Biochemist: The site on this plant C2 domain-containing protein mixes exposed hydrophobic side chains with acidic and basic ones. How does a nanobody cover the greasy parts while accommodating the charges beside them?

The target sequence is: MENLLGLLRIHVHRGVNLAVRDVRSSDPYVVIKMGKQKLKTRVVKKNINPEWNEDLTLSVADPSLPIKIFVFDKDTFSLDDKMGDAEFEIGSFLEALKMRLEGLPNGTIISRVQPNRQNCLAEESCIIWTDGKAVQNMVLRLRNVESGEVELQLQWIDIPGSRGL

The starting nanobody is: QVQLVESGGGLVQPGGSLRLSCAASGFPLSGYSFIWVRQAPGKGPEWIAYIDRQGQIIRDDSTKGRFTISRDNAKNTLYLQMTSLKPEDTALYYCARLSDFGNAFDYRGPGTQVTVSS

Structural biologist: We can compare variants, each against the best design so far, which I call the reference. All the structures and outcomes are computed predictions, with no experimental test behind them. Numbering runs sequentially along each chain and follows no antibody scheme.

Biochemist: The first round changes the binder's Phe105 to Leu, in CDR3. What happens?

Structural biologist: Phe105 rests on the target's Ile157, Ile159 and Pro160. With leucine, the nanobody is predicted to bind far worse. No reliable pose emerges, so I can only infer that the smaller side chain covers this hydrophobic patch poorly.

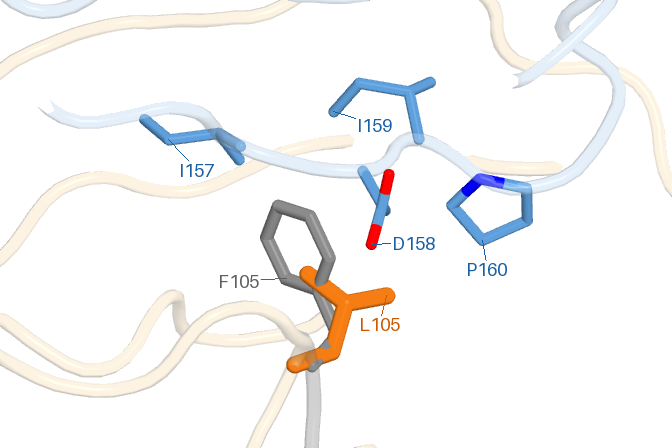
Phe105 to Leu near target Ile157, Ile159 and Pro160, with the old side chain gray, the new one orange and target residues blue. In every panel, a dashed line is a polar contact in that particular model; a bond that most other predictions lack is treated as absent in the text.

Biochemist: What about Phe101 to Glu together with Phe105 to Val?

Structural biologist: Phe101, also in CDR3, leans on target Asp131 and makes backbone hydrogen bonds to target Lys133 and Gln155, while Phe105 covers the hydrophobic patch. The pair is predicted to bind much worse, and its placement is uncertain. A carboxylate near Asp131 could be repelled, and valine offers little surface, but this round cannot separate the two effects.

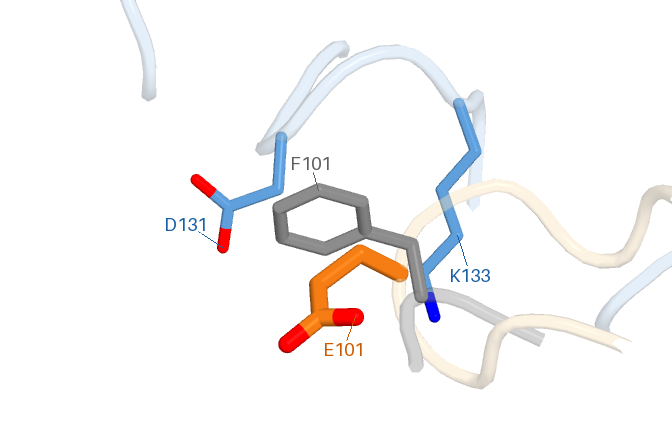
Phe101 to Glu beside target Asp131 and Lys133.

Biochemist: And Asp52 to Gly, in CDR2?

Structural biologist: Asp52 only grazes target Asp55. Predicted binding is about the same, so the reference stays. Binder Gln54 gains a hydrogen bond to the backbone of target Asp55, while binder Phe101 and Asn103 lose contacts with target Asp131, Gly132 and Lys133. The gain and losses may cancel.

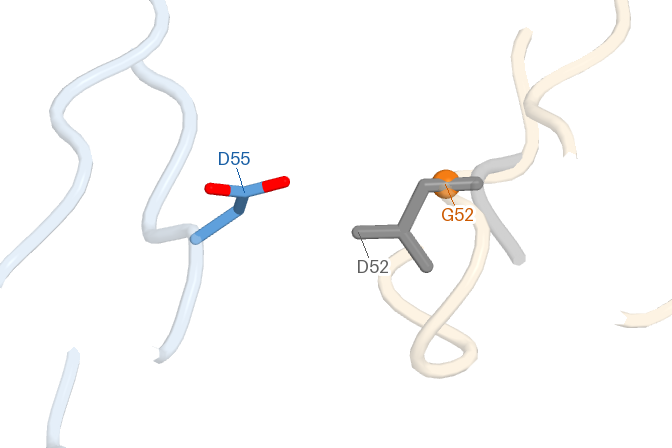
Asp52 to Gly beside target Asp55.

Biochemist: What does Asn103 to Gln do in CDR3?

Structural biologist: Asn103 lies against target Lys133 and hydrogen-bonds to the target backbone at Gly132 and Asp158. The variant is predicted to bind about as well, and is not kept. Glutamine retains only the packing against Lys133, which suggests those hydrogen bonds add little here.

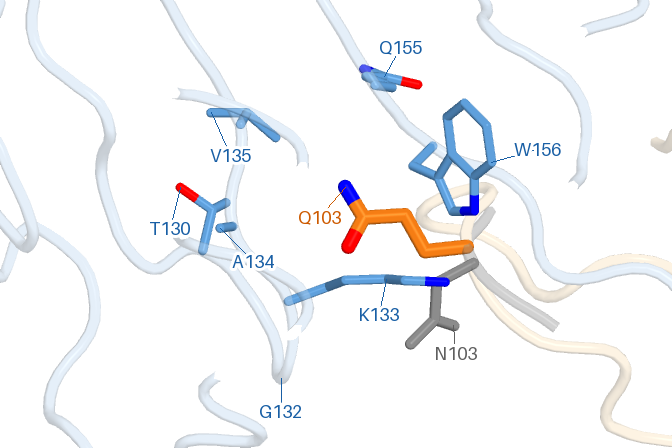
Asn103 to Gln among target Gly132, Lys133, Gln155 and Trp156.

Biochemist: How does Ile58 to Arg fare, in CDR2?

Structural biologist: Ile58 sits on the target's strand residues Leu7 and Thr57. Arginine there is predicted to bind far worse. There is no trustworthy pose to inspect, but a long, charged side chain probably suits that largely nonpolar contact poorly.

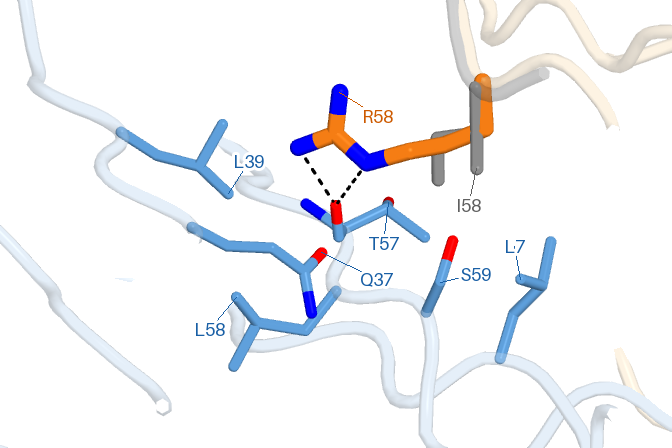
Ile58 to Arg near target Leu7, Leu39, Thr57 and Ser59.

Biochemist: Suppose the mutation is Phe105 to Ile.

Structural biologist: The ring being replaced spans target Ile157, Ile159 and Pro160. Predicted binding is much worse, with no dependable model of the complex. Isoleucine is thoroughly hydrophobic, so the ring's size or flat shape seems to matter too.

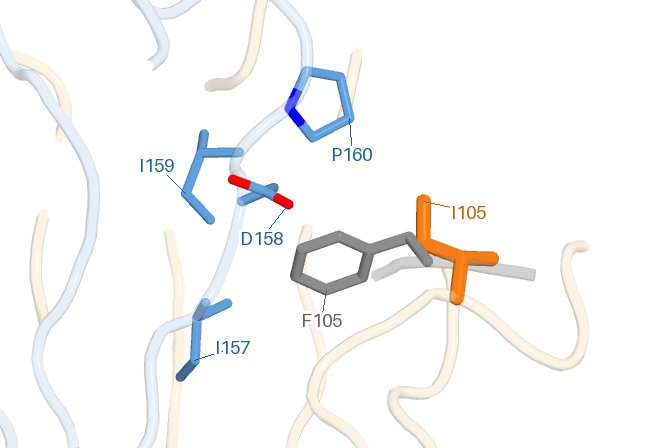
Phe105 to Ile beside target Ile157, Ile159 and Pro160.

Biochemist: What comes of Gly102 to Thr, in CDR3?

Structural biologist: Gly102 brushes target Gln155, Trp156 and Ile157. This variant is predicted to bind better and becomes the reference. Threonine itself only skims target Asp131, Gly132 and Lys133, but its neighbours change partners. Binder Asp100 gains a salt bridge with target Arg9, and binder Asn103 trades its hydrogen bonds to the target backbone for ones to target Arg9 and Gln155. Replacing flexible glycine with a branched residue may favor a different loop shape.

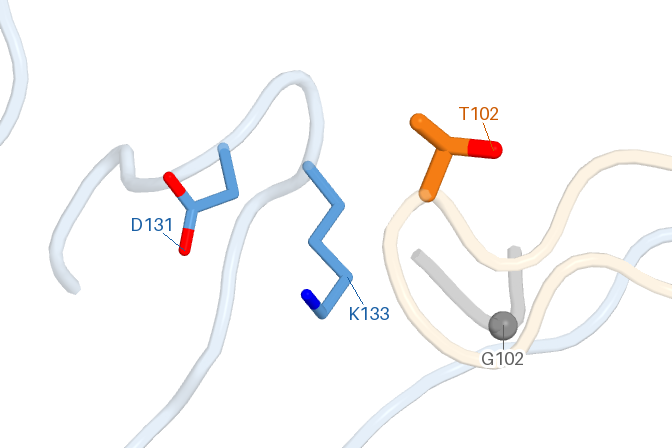
Gly102 to Thr near target Asp131 and Lys133, with the old binder laid onto the new pose.

Biochemist: With Thr102 in place, what about Asp100 to Asn?

Structural biologist: Asp100 holds that salt bridge to target Arg9. The amide version is predicted to bind better, and it is carried forward. Asn100 makes only glancing contact with target Lys133, and binder Arg53 now lies near the like charge of target Arg9. These contacts don't explain the gain, though an amide generally costs less to desolvate than a carboxylate.

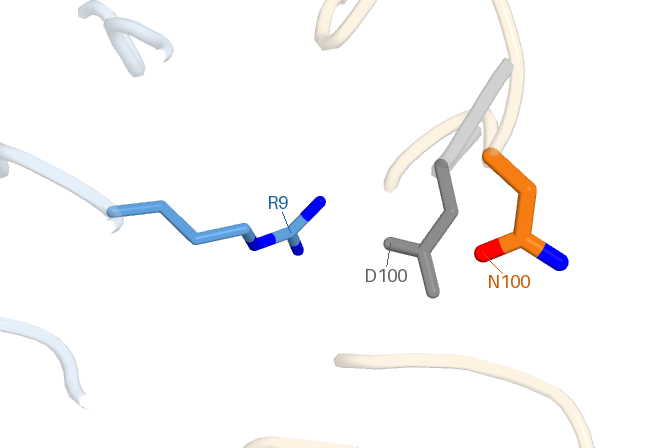
Asp100 to Asn beside target Arg9.

Biochemist: What happens with Arg53 to Ser, in CDR2?

Structural biologist: Besides lying near target Arg9, Arg53 forms a salt bridge with target Asp55. The serine variant is predicted to bind worse. Serine makes no lasting contact, so in this setting the lost attraction may outweigh the relief from repulsion.

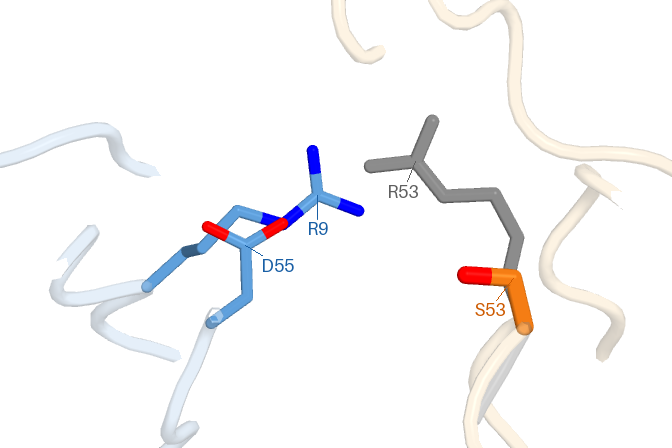
Arg53 to Ser near target Arg9 and Asp55.

Biochemist: And next door, Gln54 to Tyr?

Structural biologist: Gln54 lightly touches target Glu54 and Asp55. Predicted binding is worse with tyrosine, although the ring packs against both acids and binder Arg53 is no longer close to target Arg9. The contacts offer no clear cause; perhaps the ring screens those carboxylates from water.

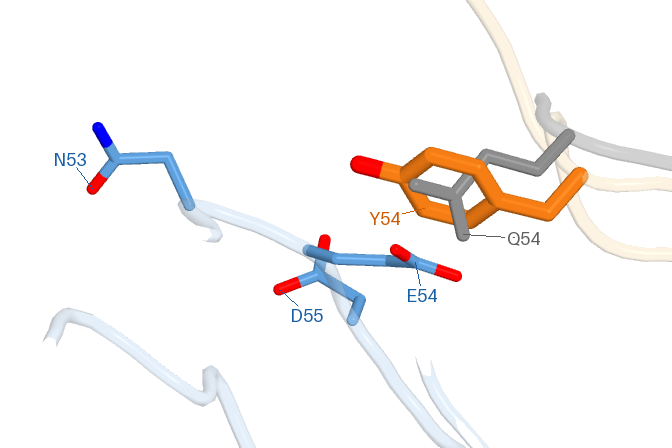
Gln54 to Tyr beside target Asn53, Glu54 and Asp55.

Biochemist: What if Arg53 to Ser comes with Phe101 to Thr?

Structural biologist: Arg53 pairs with target Asp55 near target Arg9, and Phe101 now offers just a backbone hydrogen bond to target Lys133. Predicted binding is essentially unchanged, so neither mutation is kept. Ser53 has no steady partner, Thr101 preserves the backbone bond, and binder Asn103 gains one to the backbone of target Trp156. Since Ser53 alone is unfavorable, threonine may be compensating.

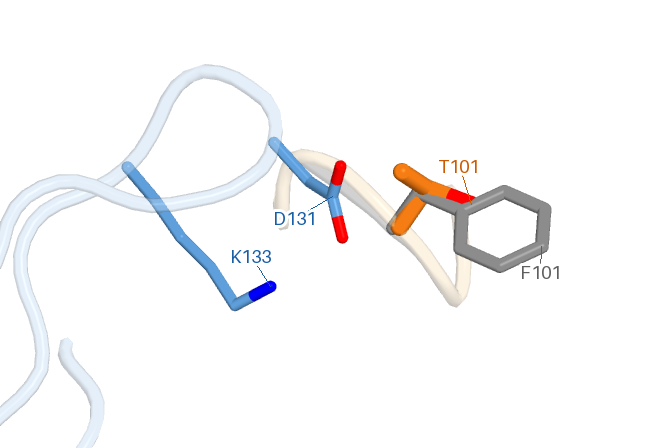
Phe101 to Thr beside target Asp131 and Lys133.

Biochemist: How does Phe105 to Leu behave in the current reference?

Structural biologist: Phe105 still covers target Ile157, Ile159 and Pro160. The leucine variant is again predicted to bind far worse. Leucine reaches only Pro160, while the binder's framework Val37 loses that proline and binder Asn103 stops packing on target Lys133. The ring appears to support the packing around it.

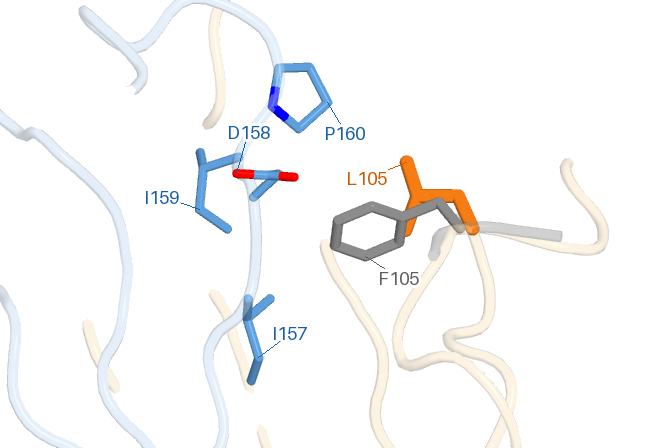
Phe105 to Leu near target Ile157, Asp158, Ile159 and Pro160.

Biochemist: What about Phe101 to Thr combined with Ala104 to Lys?

Structural biologist: Phe101 has its backbone bond to target Lys133, and Ala104, also in CDR3, has no consistent contact. The double mutant is predicted to bind better and takes over as the reference. Thr101 keeps the bond and packs against target Asp131, while Lys104 forms a salt bridge with Glu102 in a target loop. The new charge pair plausibly helps, but neither mutation appears alone, so the credit stays with both together.

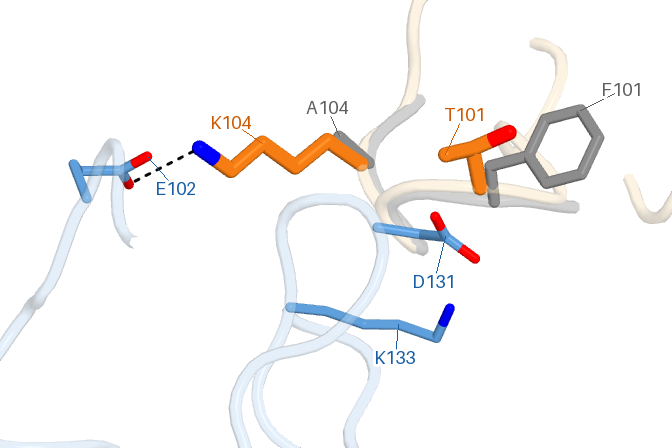
Phe101 to Thr and Ala104 to Lys with target Glu102, Asp131 and Lys133.

Biochemist: On that background, what does Phe105 to Val do?

Structural biologist: The ring again starts on target Ile157, Ile159 and Pro160. Much worse binding is predicted for valine, which touches only Pro160. Binder Ile35 shifts from target Ile159 to Pro160, and binder Val37 and Leu98 lose target Pro160 and Ile157, respectively. A small side chain here seems to unsettle the whole hydrophobic cluster.

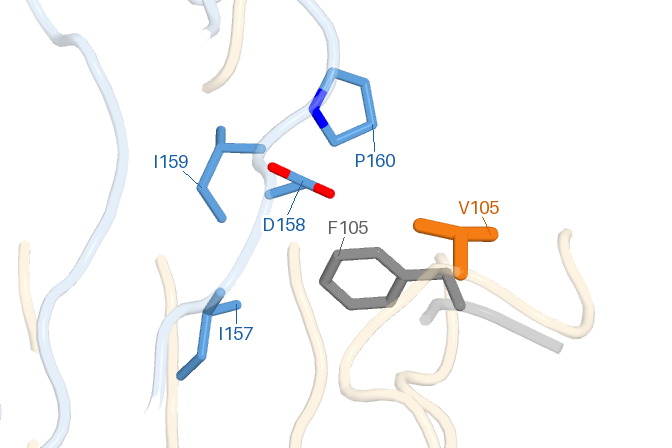
Phe105 to Val beside target Ile157, Ile159 and Pro160.

Biochemist: And Ile58 to Thr?

Structural biologist: Ile58 lies against target Leu7 and Thr57. This variant is predicted to bind far worse. Threonine hydrogen-bonds to the backbone of target Thr57 but gives up the packing. Elsewhere, binder Pro45 and Tyr50 gain packing contacts, while binder Val37, Gln54 and Gln56 lose some. A polar bond apparently cannot replace nonpolar cover over target Leu7.

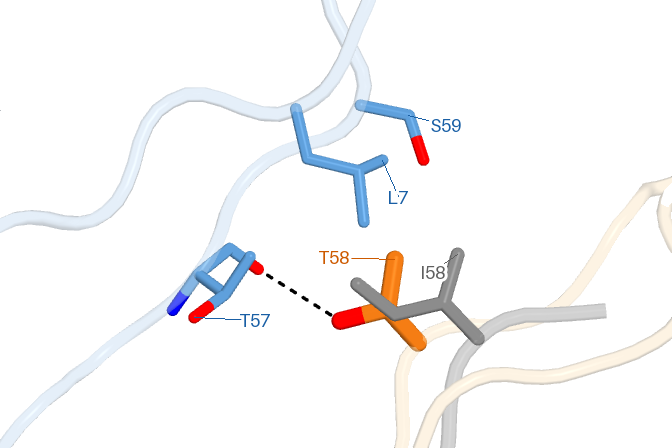
Ile58 to Thr near target Leu7, Thr57 and Ser59.

Biochemist: Back in CDR3, what does Thr101 to His do?

Structural biologist: Thr101 rests against target Asp131 and makes a backbone hydrogen bond to target Lys133. Predicted binding hardly changes, so threonine stays. Histidine keeps the bond but loses the packing, which suggests that the contact with Asp131 contributes little.

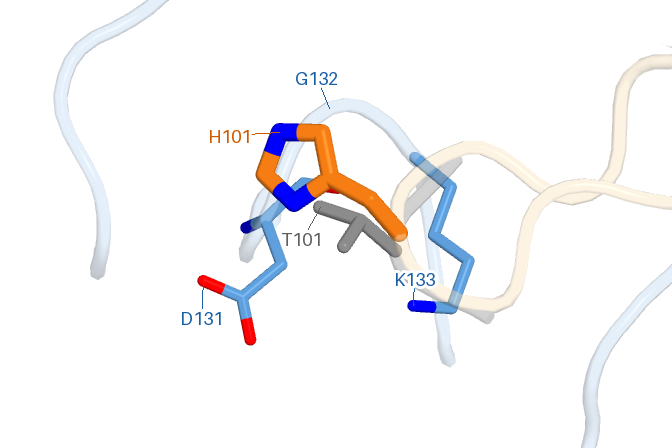
Thr101 to His beside target Asp131, Gly132 and Lys133.

Biochemist: How about Ile58 to Leu?

Structural biologist: The isoleucine's partners are still target Leu7 and Thr57. Leucine is predicted to bind about equally well, and the reference stands. It packs against the same residues, so, set beside arginine and threonine, it suggests that this position needs a hydrophobe of about this size, with some freedom in branching.

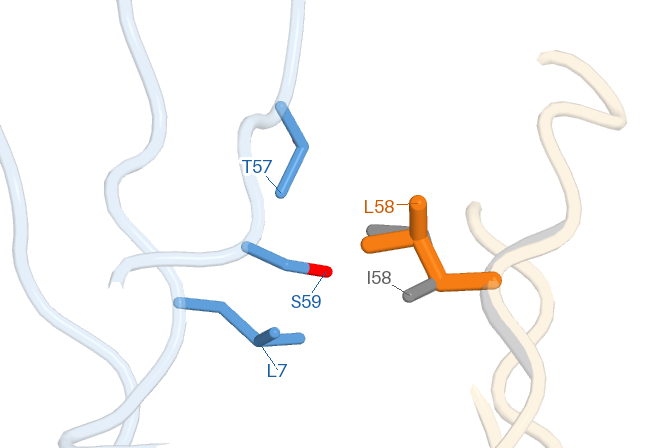
Ile58 to Leu near target Leu7, Thr57 and Ser59.

Biochemist: Which design ranks best overall?

Structural biologist: The one carrying Asp100 to Asn, Phe101 to Thr, Gly102 to Thr and Ala104 to Lys, all in CDR3. It is predicted to bind far better than the starting nanobody, and its interface is modelled with confidence.

Its sequence is: QVQLVESGGGLVQPGGSLRLSCAASGFPLSGYSFIWVRQAPGKGPEWIAYIDRQGQIIRDDSTKGRFTISRDNAKNTLYLQMTSLKPEDTALYYCARLSNTTNKFDYRGPGTQVTVSS

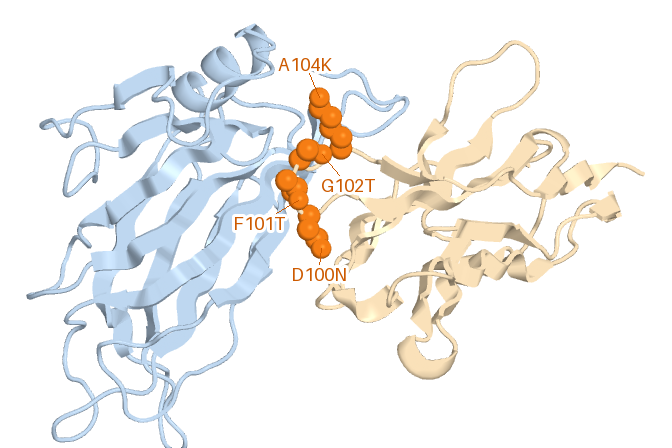
The final complex, with the target pale blue, the binder pale orange and the side chains that differ from the start as orange spheres.

Biochemist: So what does this target want from a binder?

Structural biologist: Above all, the predictions favor two hydrophobic anchors. Binder Phe105 covers target Ile157, Ile159 and Pro160, alongside binder Ile35, Val37, Pro45, Trp47 and Leu98. Isoleucine or leucine at binder position 58 covers target Leu7 and Thr57.

Around those anchors, they favor polar side chains on the binder: Arg53 paired with target Asp55, glutamine over tyrosine at 54, a neutral amide at 100 and threonine at 102. Binder Lys104, reaching target Glu102, is favored together with Thr101, although histidine serves about as well at 101, where the hydrogen bond comes from the backbone.

The predictions argue most strongly against a smaller aliphatic side chain at binder position 105, and against a charged or small polar one at 58.